Client: The target is a KfrB domain-containing protein from Pseudomonadota, possibly just one domain of it, and the binder is a nanobody.

Target sequence: MDTKKPPALLKPEGSFKVSVMNHSRQVDQMIRGEWMTLKVLPEAGLPKGIYQLSEAVKPDRTAKLREYDGPVVHADSRNVYQLEGKGIVQHDRAVFRGVEPTVGRRYVIAYALGVGEVKGQREAAPTKQHNAHKTRGTSLD

Starting nanobody: QVQLVETGGGLVQPGGSLRLSCTASGFTFPSNLMTWYRQAPGKQRELVAVIHLLTGATNYTDSVRGRFTISRDNTKNMVYLQMNSLKPEDTAVYYCNVFGSSSWGQGTQVTVSS

Here is the predicted structure of the unmutated complex.
């Protein structure tokens, strides 16, 4: 019995992690007790390390004003994950108002009376409807 | 770069109502959050209400929840604060602002007195 050591940390089924190493970031999901690699992407300037997205916390929306400052480490259709201090904050994707978050870019995301906003976002240059690698534009105003 | 003009303040009896207006103009807004603050004599300026201009999401401090309603008219770049069931404790200068702006308007005085 004592000759087997259980895994030190078990993550729930479906948990995600992002590993940044060797100039790349690897997105893995826990599937039936194993980390399965879903994507290998550019590192985007993120610090080397393992980012356990299942350990992300939601922003404190009970404070009158709370700001979170740091790079985005991952984004999906529902959430944006930001490195803030020693932890990861999971923001609702809606805070970005349909603008695609840039992984690796630093953002300041603020909550005023629990209402979230990406600071400085409205001052970005106009988004092109087309570019050389996309023939279909999206009108997002 | 954002210019803010608050209007609609005045003298009102307890239990009365006022509607404040905020006109925001300028070349570039730093965010989509519009806020109302108030500053009572001898007190620090406090956040009262917030609205997100694109989603319409709102929230309030507990002292005004259920009595004050923040709203917007995006076609006119105007934000309003409907203040109902006013109390003497609501007496203050009211300011609007765009989150991220360092500019303030002159505010509008609200006095609740019998």

Where is the site?

Consultant: It covers target strands carrying Leu65, Glu67, Ala110, Ala112, Val115 and Glu117, with loops that include Lys64, Arg97, Leu113 and Lys119 to Glu123. The structures and every gain or loss in binding are computed, with no measurement to confirm them. Numbering runs sequentially along each chain, not by an antibody scheme, and residues are the nanobody's unless I assign them to the target.

Client: Round 1 makes P30V in CDR1 and L54I in CDR2. What happens?

Consultant: Predicted binding is improved, so this becomes the reference, the design that later mutations are built on and compared with. Val30 keeps proline's backbone hydrogen bond to target Gly120. Leu54 rests against target Arg97, whereas Ile54 only grazes the target's Arg97 and Glu123. Ser31 gains a hydrogen bond to target Glu117, which may explain the benefit, but neither mutation can be credited alone.

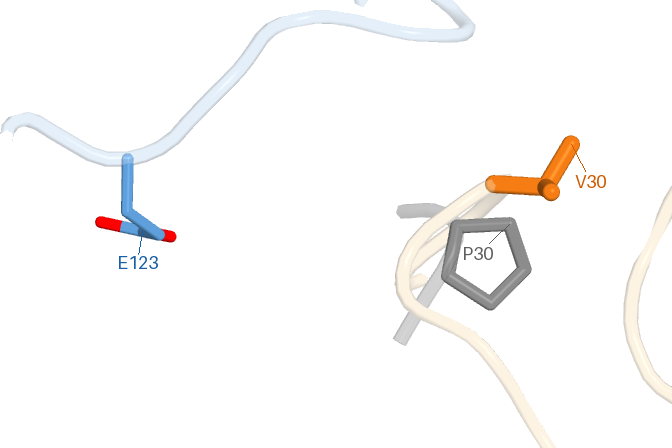
P30V near target Glu123, with the old side chain gray, the new one orange and target residues blue. In every panel, a dashed line is a polar contact in that particular model; the text goes by what most predictions agree on, which may be fewer bonds.

Client: What about S31N with V50M in round 2?

Consultant: Predicted affinity is much lower. In the reference, Ser31 bonds to target Glu117, and Val50 in CDR2 sits on a hydrophobic target patch of Ala112, Leu113 and Val115. The variant cannot be placed reliably. Methionine may be too long for that patch, though either mutation could be responsible.

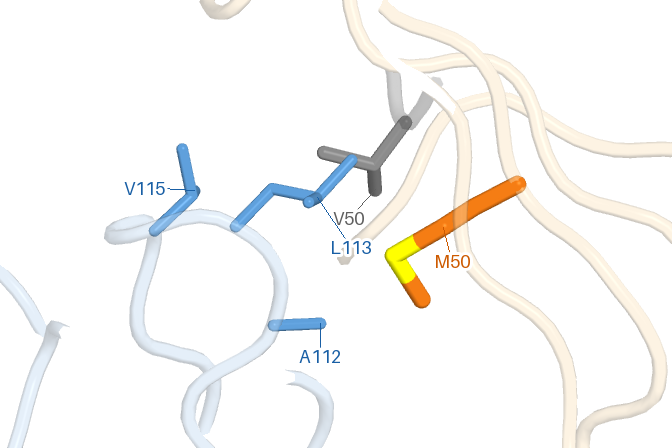
V50M with target Ala112, Leu113 and Val115.

Client: Round 3 pairs N32G with I54P.

Consultant: The pair is expected to hurt. Gly32 retains asparagine's backbone hydrogen bond to target Glu117, but Pro54 has no lasting contact and Ser31 loses its bond. New contacts from His52 to target Arg97 and Phe99 to target Tyr111 do not compensate. Glycine loosens a backbone and proline restricts it, so the loops may settle differently.

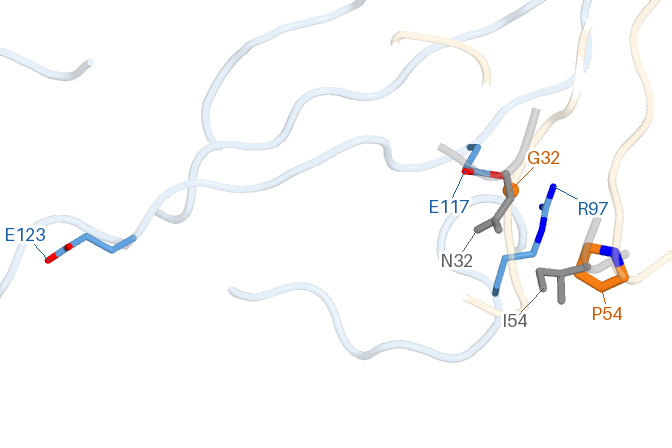
N32G and I54P with target Arg97, Glu117 and Glu123.

Client: And V50K with N59I, both in CDR2, in round 4?

Consultant: The modelled interface deteriorates sharply, leaving no dependable pose. Lysine would bring a charge onto Val50's hydrophobic patch. Asn59 lies against target Leu113 and hydrogen-bonds to its backbone, a bond that isoleucine's side chain cannot make. Both are plausible causes.

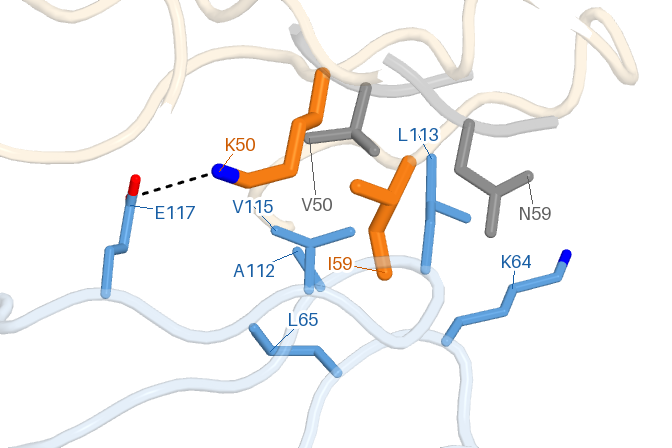
V50K and N59I with target residues including Ala112, Leu113 and Val115.

Client: Round 5 tries N32Y alone.

Consultant: Predicted binding is essentially unchanged, so the reference stays. Tyr32 keeps the backbone bond to target Glu117, leans on target Arg122 and hydrogen-bonds to the backbone of target Glu123. Phe29 adds a backbone bond to target Arg122. The contacts do not explain why these additions bring no gain.

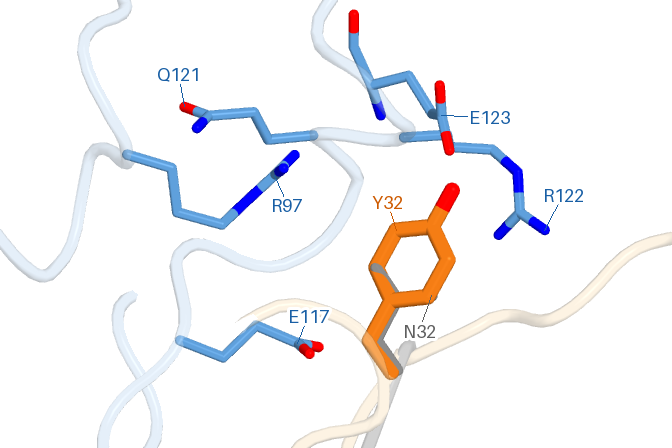
N32Y with target residues including Glu117, Arg122 and Glu123.

Client: How does H52N fare in round 6?

Consultant: It is predicted to impair binding. His52 in CDR2 hydrogen-bonds to target Glu117, while the variant's placement is uncertain. Asparagine can also donate a hydrogen bond, but may be too short to reach that carboxylate.

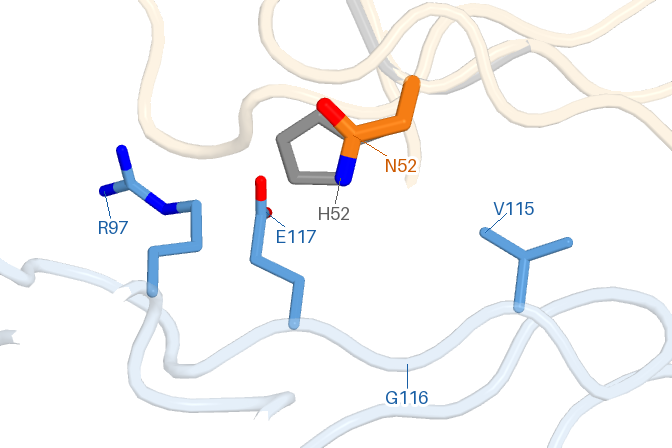
H52N laid onto the reference pose, with target Arg97, Val115, Gly116 and Glu117.

Client: Round 7 combines L33Y and I54E.

Consultant: Predicted binding is greatly reduced, and no trustworthy pose emerges. Leu33 in CDR1 fits against the target's Val115 and Glu117, where tyrosine may be too bulky. Glu54 would put a negative charge near both Arg97 and Glu123 of the target, so its effect is hard to infer.

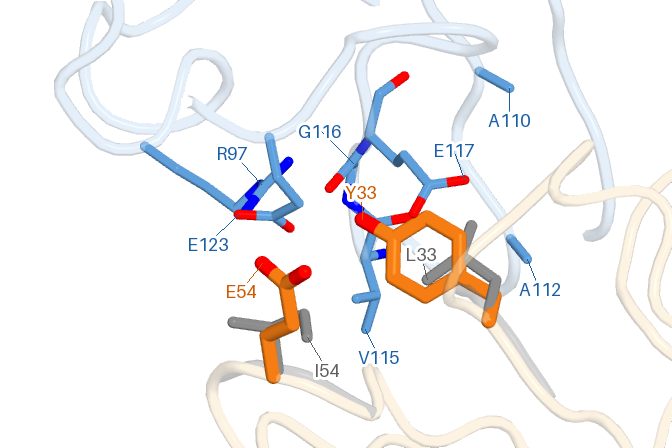
L33Y and I54E laid onto the reference pose, with target residues including Arg97, Val115, Glu117 and Glu123.

Client: What do A57S and N59F do in round 8?

Consultant: They are expected to hurt badly, and the new contacts cannot be read with confidence. Ala57 in CDR2 only brushes target Val115, so suspicion falls more on Phe59, whose ring cannot replace asparagine's bond to the backbone of target Leu113. That remains an inference, since the mutations come together.

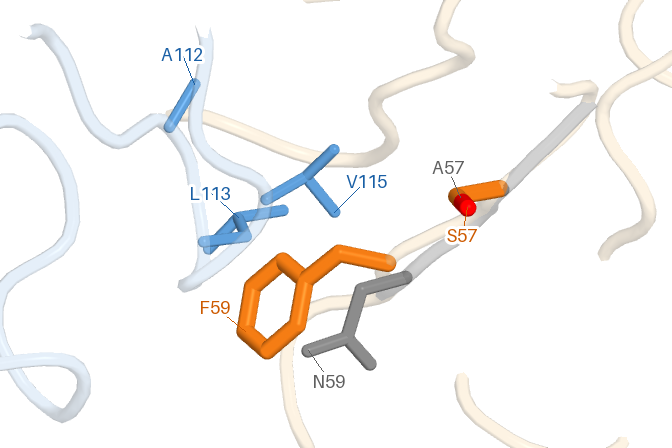
N59F and A57S laid onto the reference pose, with target Ala112, Leu113 and Val115.

Client: Round 9 is S31Y, in CDR1.

Consultant: Predicted affinity is lower. Serine's hydrogen bond to target Glu117 disappears, and Tyr31 finds no stable partner. Both residues have a hydroxyl, but tyrosine probably holds it too far from the backbone.

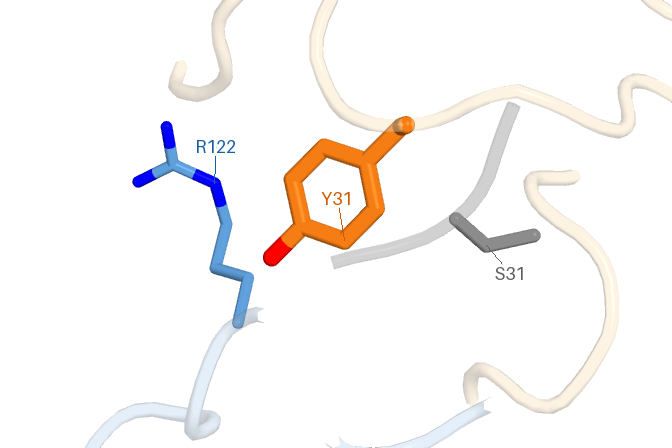
S31Y near target Arg122, with the reference laid onto the new pose.

Client: And S31Y together with T55S in round 10?

Consultant: The modelled interface deteriorates here too. Tyr31 now rests on target Lys119, but still lacks serine's bond. In CDR2, Thr55 presses against target Arg97, which Ser55, a methyl group smaller, hardly reaches. The new ring contact apparently cannot cover these losses.

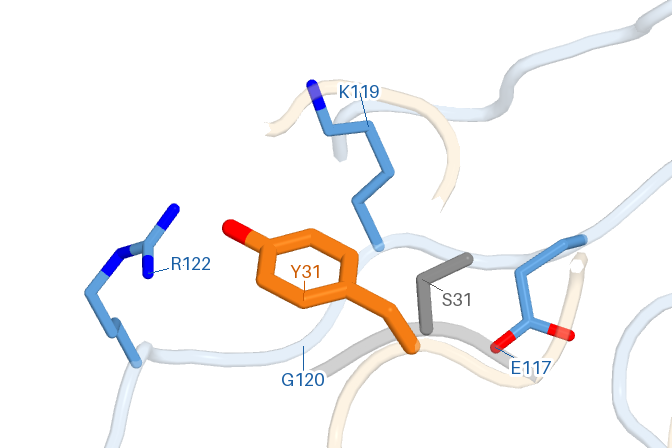
S31Y with target Glu117, Lys119, Gly120 and Arg122, the reference laid onto the new pose.

Client: Round 11 brings M34R in CDR1 and F99Y in CDR3.

Consultant: The modelled interface improves, and both mutations join the reference. Neither Met34 nor Arg34 holds a contact with the target. Phe99 lies on the target's Leu65, Ala110 and Ala112. Tyr99 keeps the first two, reaches the target's Lys119 and Glu67, and hydrogen-bonds to that glutamate. A ring tipped with a hydroxyl suits a hydrophobic surface with an acidic edge, so this is a plausible explanation, though M34R may contribute indirectly.

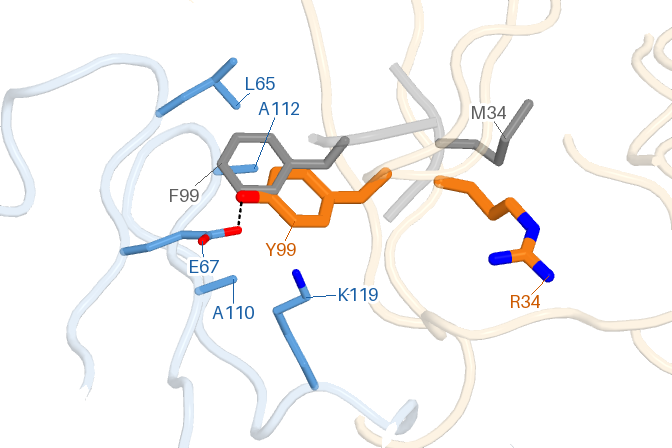
F99Y and M34R with target Leu65, Glu67, Ala110, Ala112 and Lys119.

Client: Round 12 returns to N32Y on this reference.

Consultant: This time predicted affinity is higher, and the mutation is carried forward. Asn32 offers only its backbone bond to target Glu117. Tyr32 keeps that, bonds to the backbone of target Glu123 and lies against the target's Arg97 and Arg122, whose flat charged groups suit an aromatic ring. Phe29 also settles onto the target's Gly120 and Arg122. Tyr32's contact with target Arg97 is absent in round 5, suggesting that its value depends on the surrounding sequence.

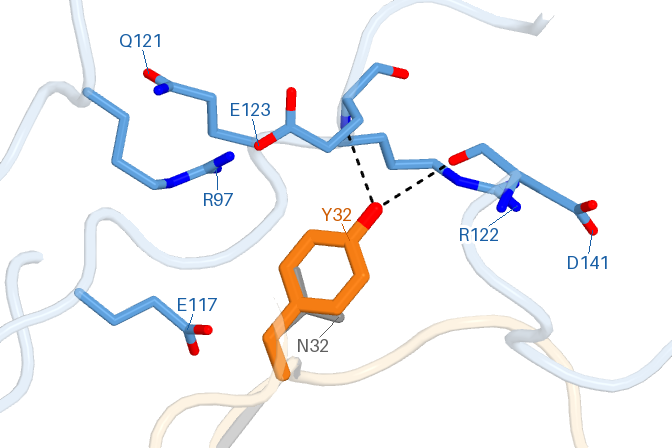
N32Y with target residues including Arg97, Glu117, Arg122 and Glu123, the earlier binder laid onto the new pose.

Client: What does F29G do in round 13?

Consultant: It leaves predicted binding about the same and is not kept. Phe29 in CDR1 covers the target's Gly120, Gln121 and Arg122, while glycine just skims the last of these. The ring's contacts therefore seem to contribute little overall.

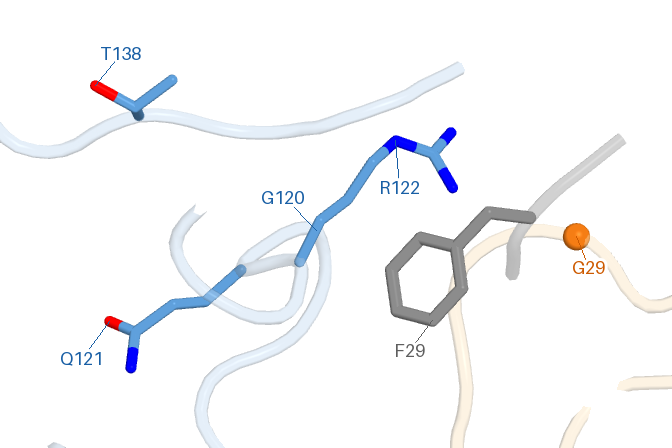
F29G with target Gly120, Gln121, Arg122 and Thr138.

Client: Round 14 makes H52Y.

Consultant: That is predicted to impair binding severely. Tyr52 touches the target's Arg97 and Glu117 but loses histidine's hydrogen bond to the glutamate. The nanobody shifts, and Thr55 comes off target Arg97. With asparagine also unfavorable, this position appears to need histidine's particular reach and shape.

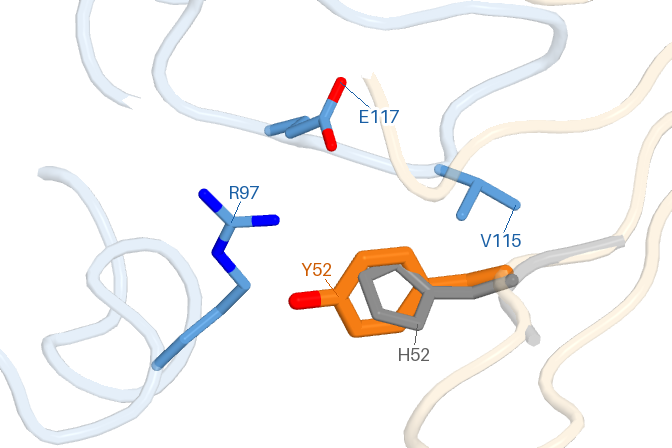
H52Y with target Arg97, Val115 and Glu117, the reference laid onto the new pose.

Client: How about V50L with Y99M in round 15?

Consultant: Predicted affinity is far lower, with no reliable arrangement of the complex. Methionine lacks both Tyr99's ring and its hydroxyl for target Glu67, while leucine adds bulk on the patch around target Leu113. This round cannot separate the effects.

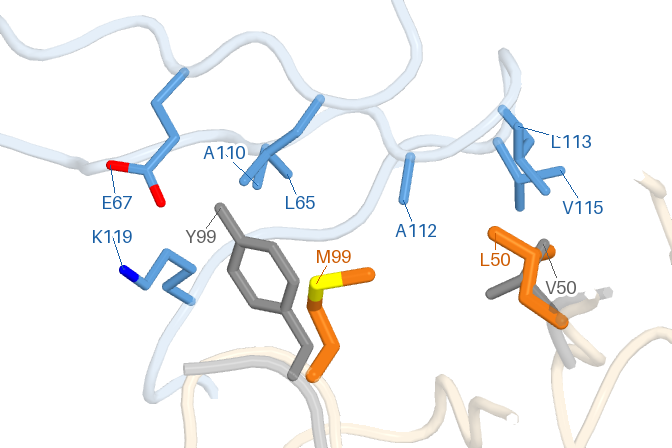
Y99M and V50L with target residues including Leu65, Glu67, Leu113 and Val115.

Client: Round 16 takes V50L by itself.

Consultant: Even alone, it is expected to hurt greatly. Leu50 meets the target's Ala112, Leu113 and Val115, just as valine does. Elsewhere, however, framework Glu46 loses its salt bridge to target Lys64, framework Leu47 leaves target Leu65, and His52 loses its bond to target Glu117. A larger side chain may wedge the surfaces apart, which would also fit the methionine and lysine variants.

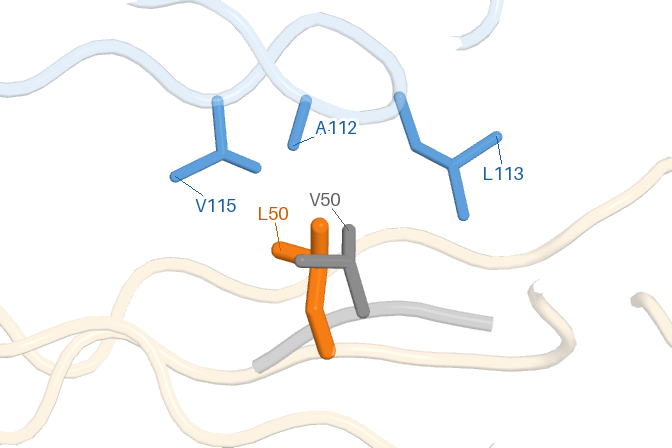
V50L with target Ala112, Leu113 and Val115.

Client: Round 18 aside, what do F29E and Y32N do in round 17?

Consultant: Predicted binding is reduced. The pose moves, Glu29 keeps none of phenylalanine's contacts, and Asn32 retains only the backbone bond to target Glu117. Rounds 12 and 13 point to the lost tyrosine as the likelier cause, although the new charge may matter too.

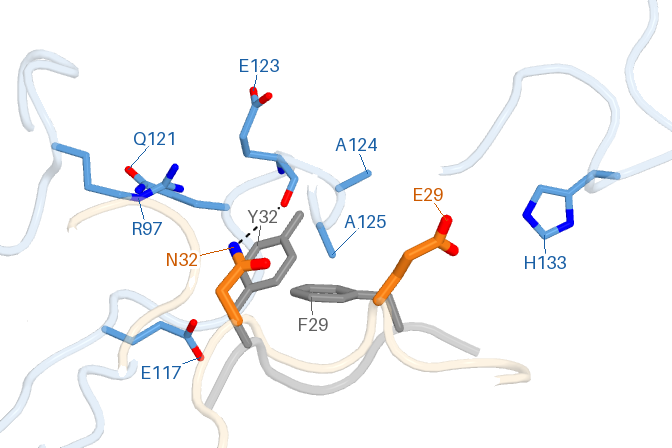
Y32N and F29E with target residues including Arg97, Glu117, Gln121 and Glu123.

Client: And F29Q with Y99N in round 18?

Consultant: Together they are predicted to impair binding. Gln29 only grazes target Gly120. Asn99 scarcely reaches the surface that tyrosine covers and makes no bond to target Glu67. Tyr32 also lets go of the target's Arg122 and Glu123, and His52 loses its bond to target Glu117, so the disturbance seems to spread beyond the mutated positions.

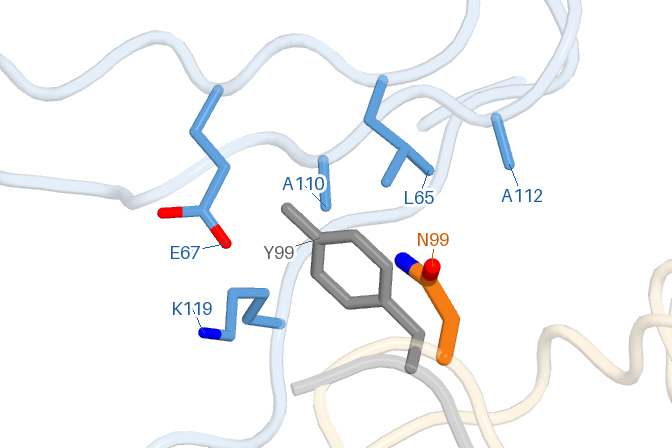
Y99N with target Leu65, Glu67, Ala110, Ala112 and Lys119.

Client: Which design comes out best overall?

Consultant: The one from round 12, carrying P30V, N32Y, M34R, L54I and F99Y. Its predicted binding is greatly improved over the start, and confidence in its modelled interface is moderate.

Final nanobody: QVQLVETGGGLVQPGGSLRLSCTASGFTFVSYLRTWYRQAPGKQRELVAVIHLITGATNYTDSVRGRFTISRDNTKNMVYLQMNSLKPEDTAVYYCNVYGSSSWGQGTQVTVSS

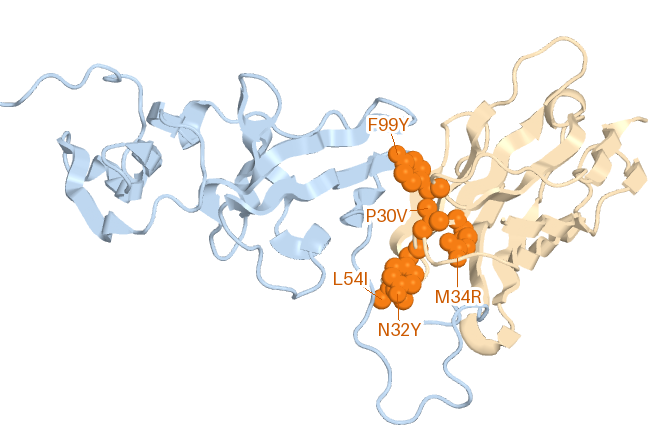
The whole final complex, with the target pale blue, the binder pale orange and side chains that differ from the start as orange spheres.

Client: So what does this target want from a binder?

Consultant: The predictions favor a close fit on the target's Ala112, Leu113 and Val115: a compact valine at position 50, supported by Leu33, Leu47 and Thr61, with Asn59 bonding to the target backbone. They favor Ser31 and His52 as hydrogen-bond partners of suitable length for target Glu117. Tyrosine is favored where both ring and hydroxyl can find partners, at 99 beside the target's Leu65 and Glu67 and, once Arg34 and Tyr99 are present, at 32 beside the target's Arg97, Arg122 and Glu123. Position 29 can give up its ring for glycine at little predicted cost.

The predictions argue against enlarging Val50, putting tyrosine at 31 or 52, or shortening His52 to asparagine. Less firmly, because those mutations come in pairs, they also disfavor extra bulk at 33, hydrophobic replacements for Asn59 and losing the ring at 99.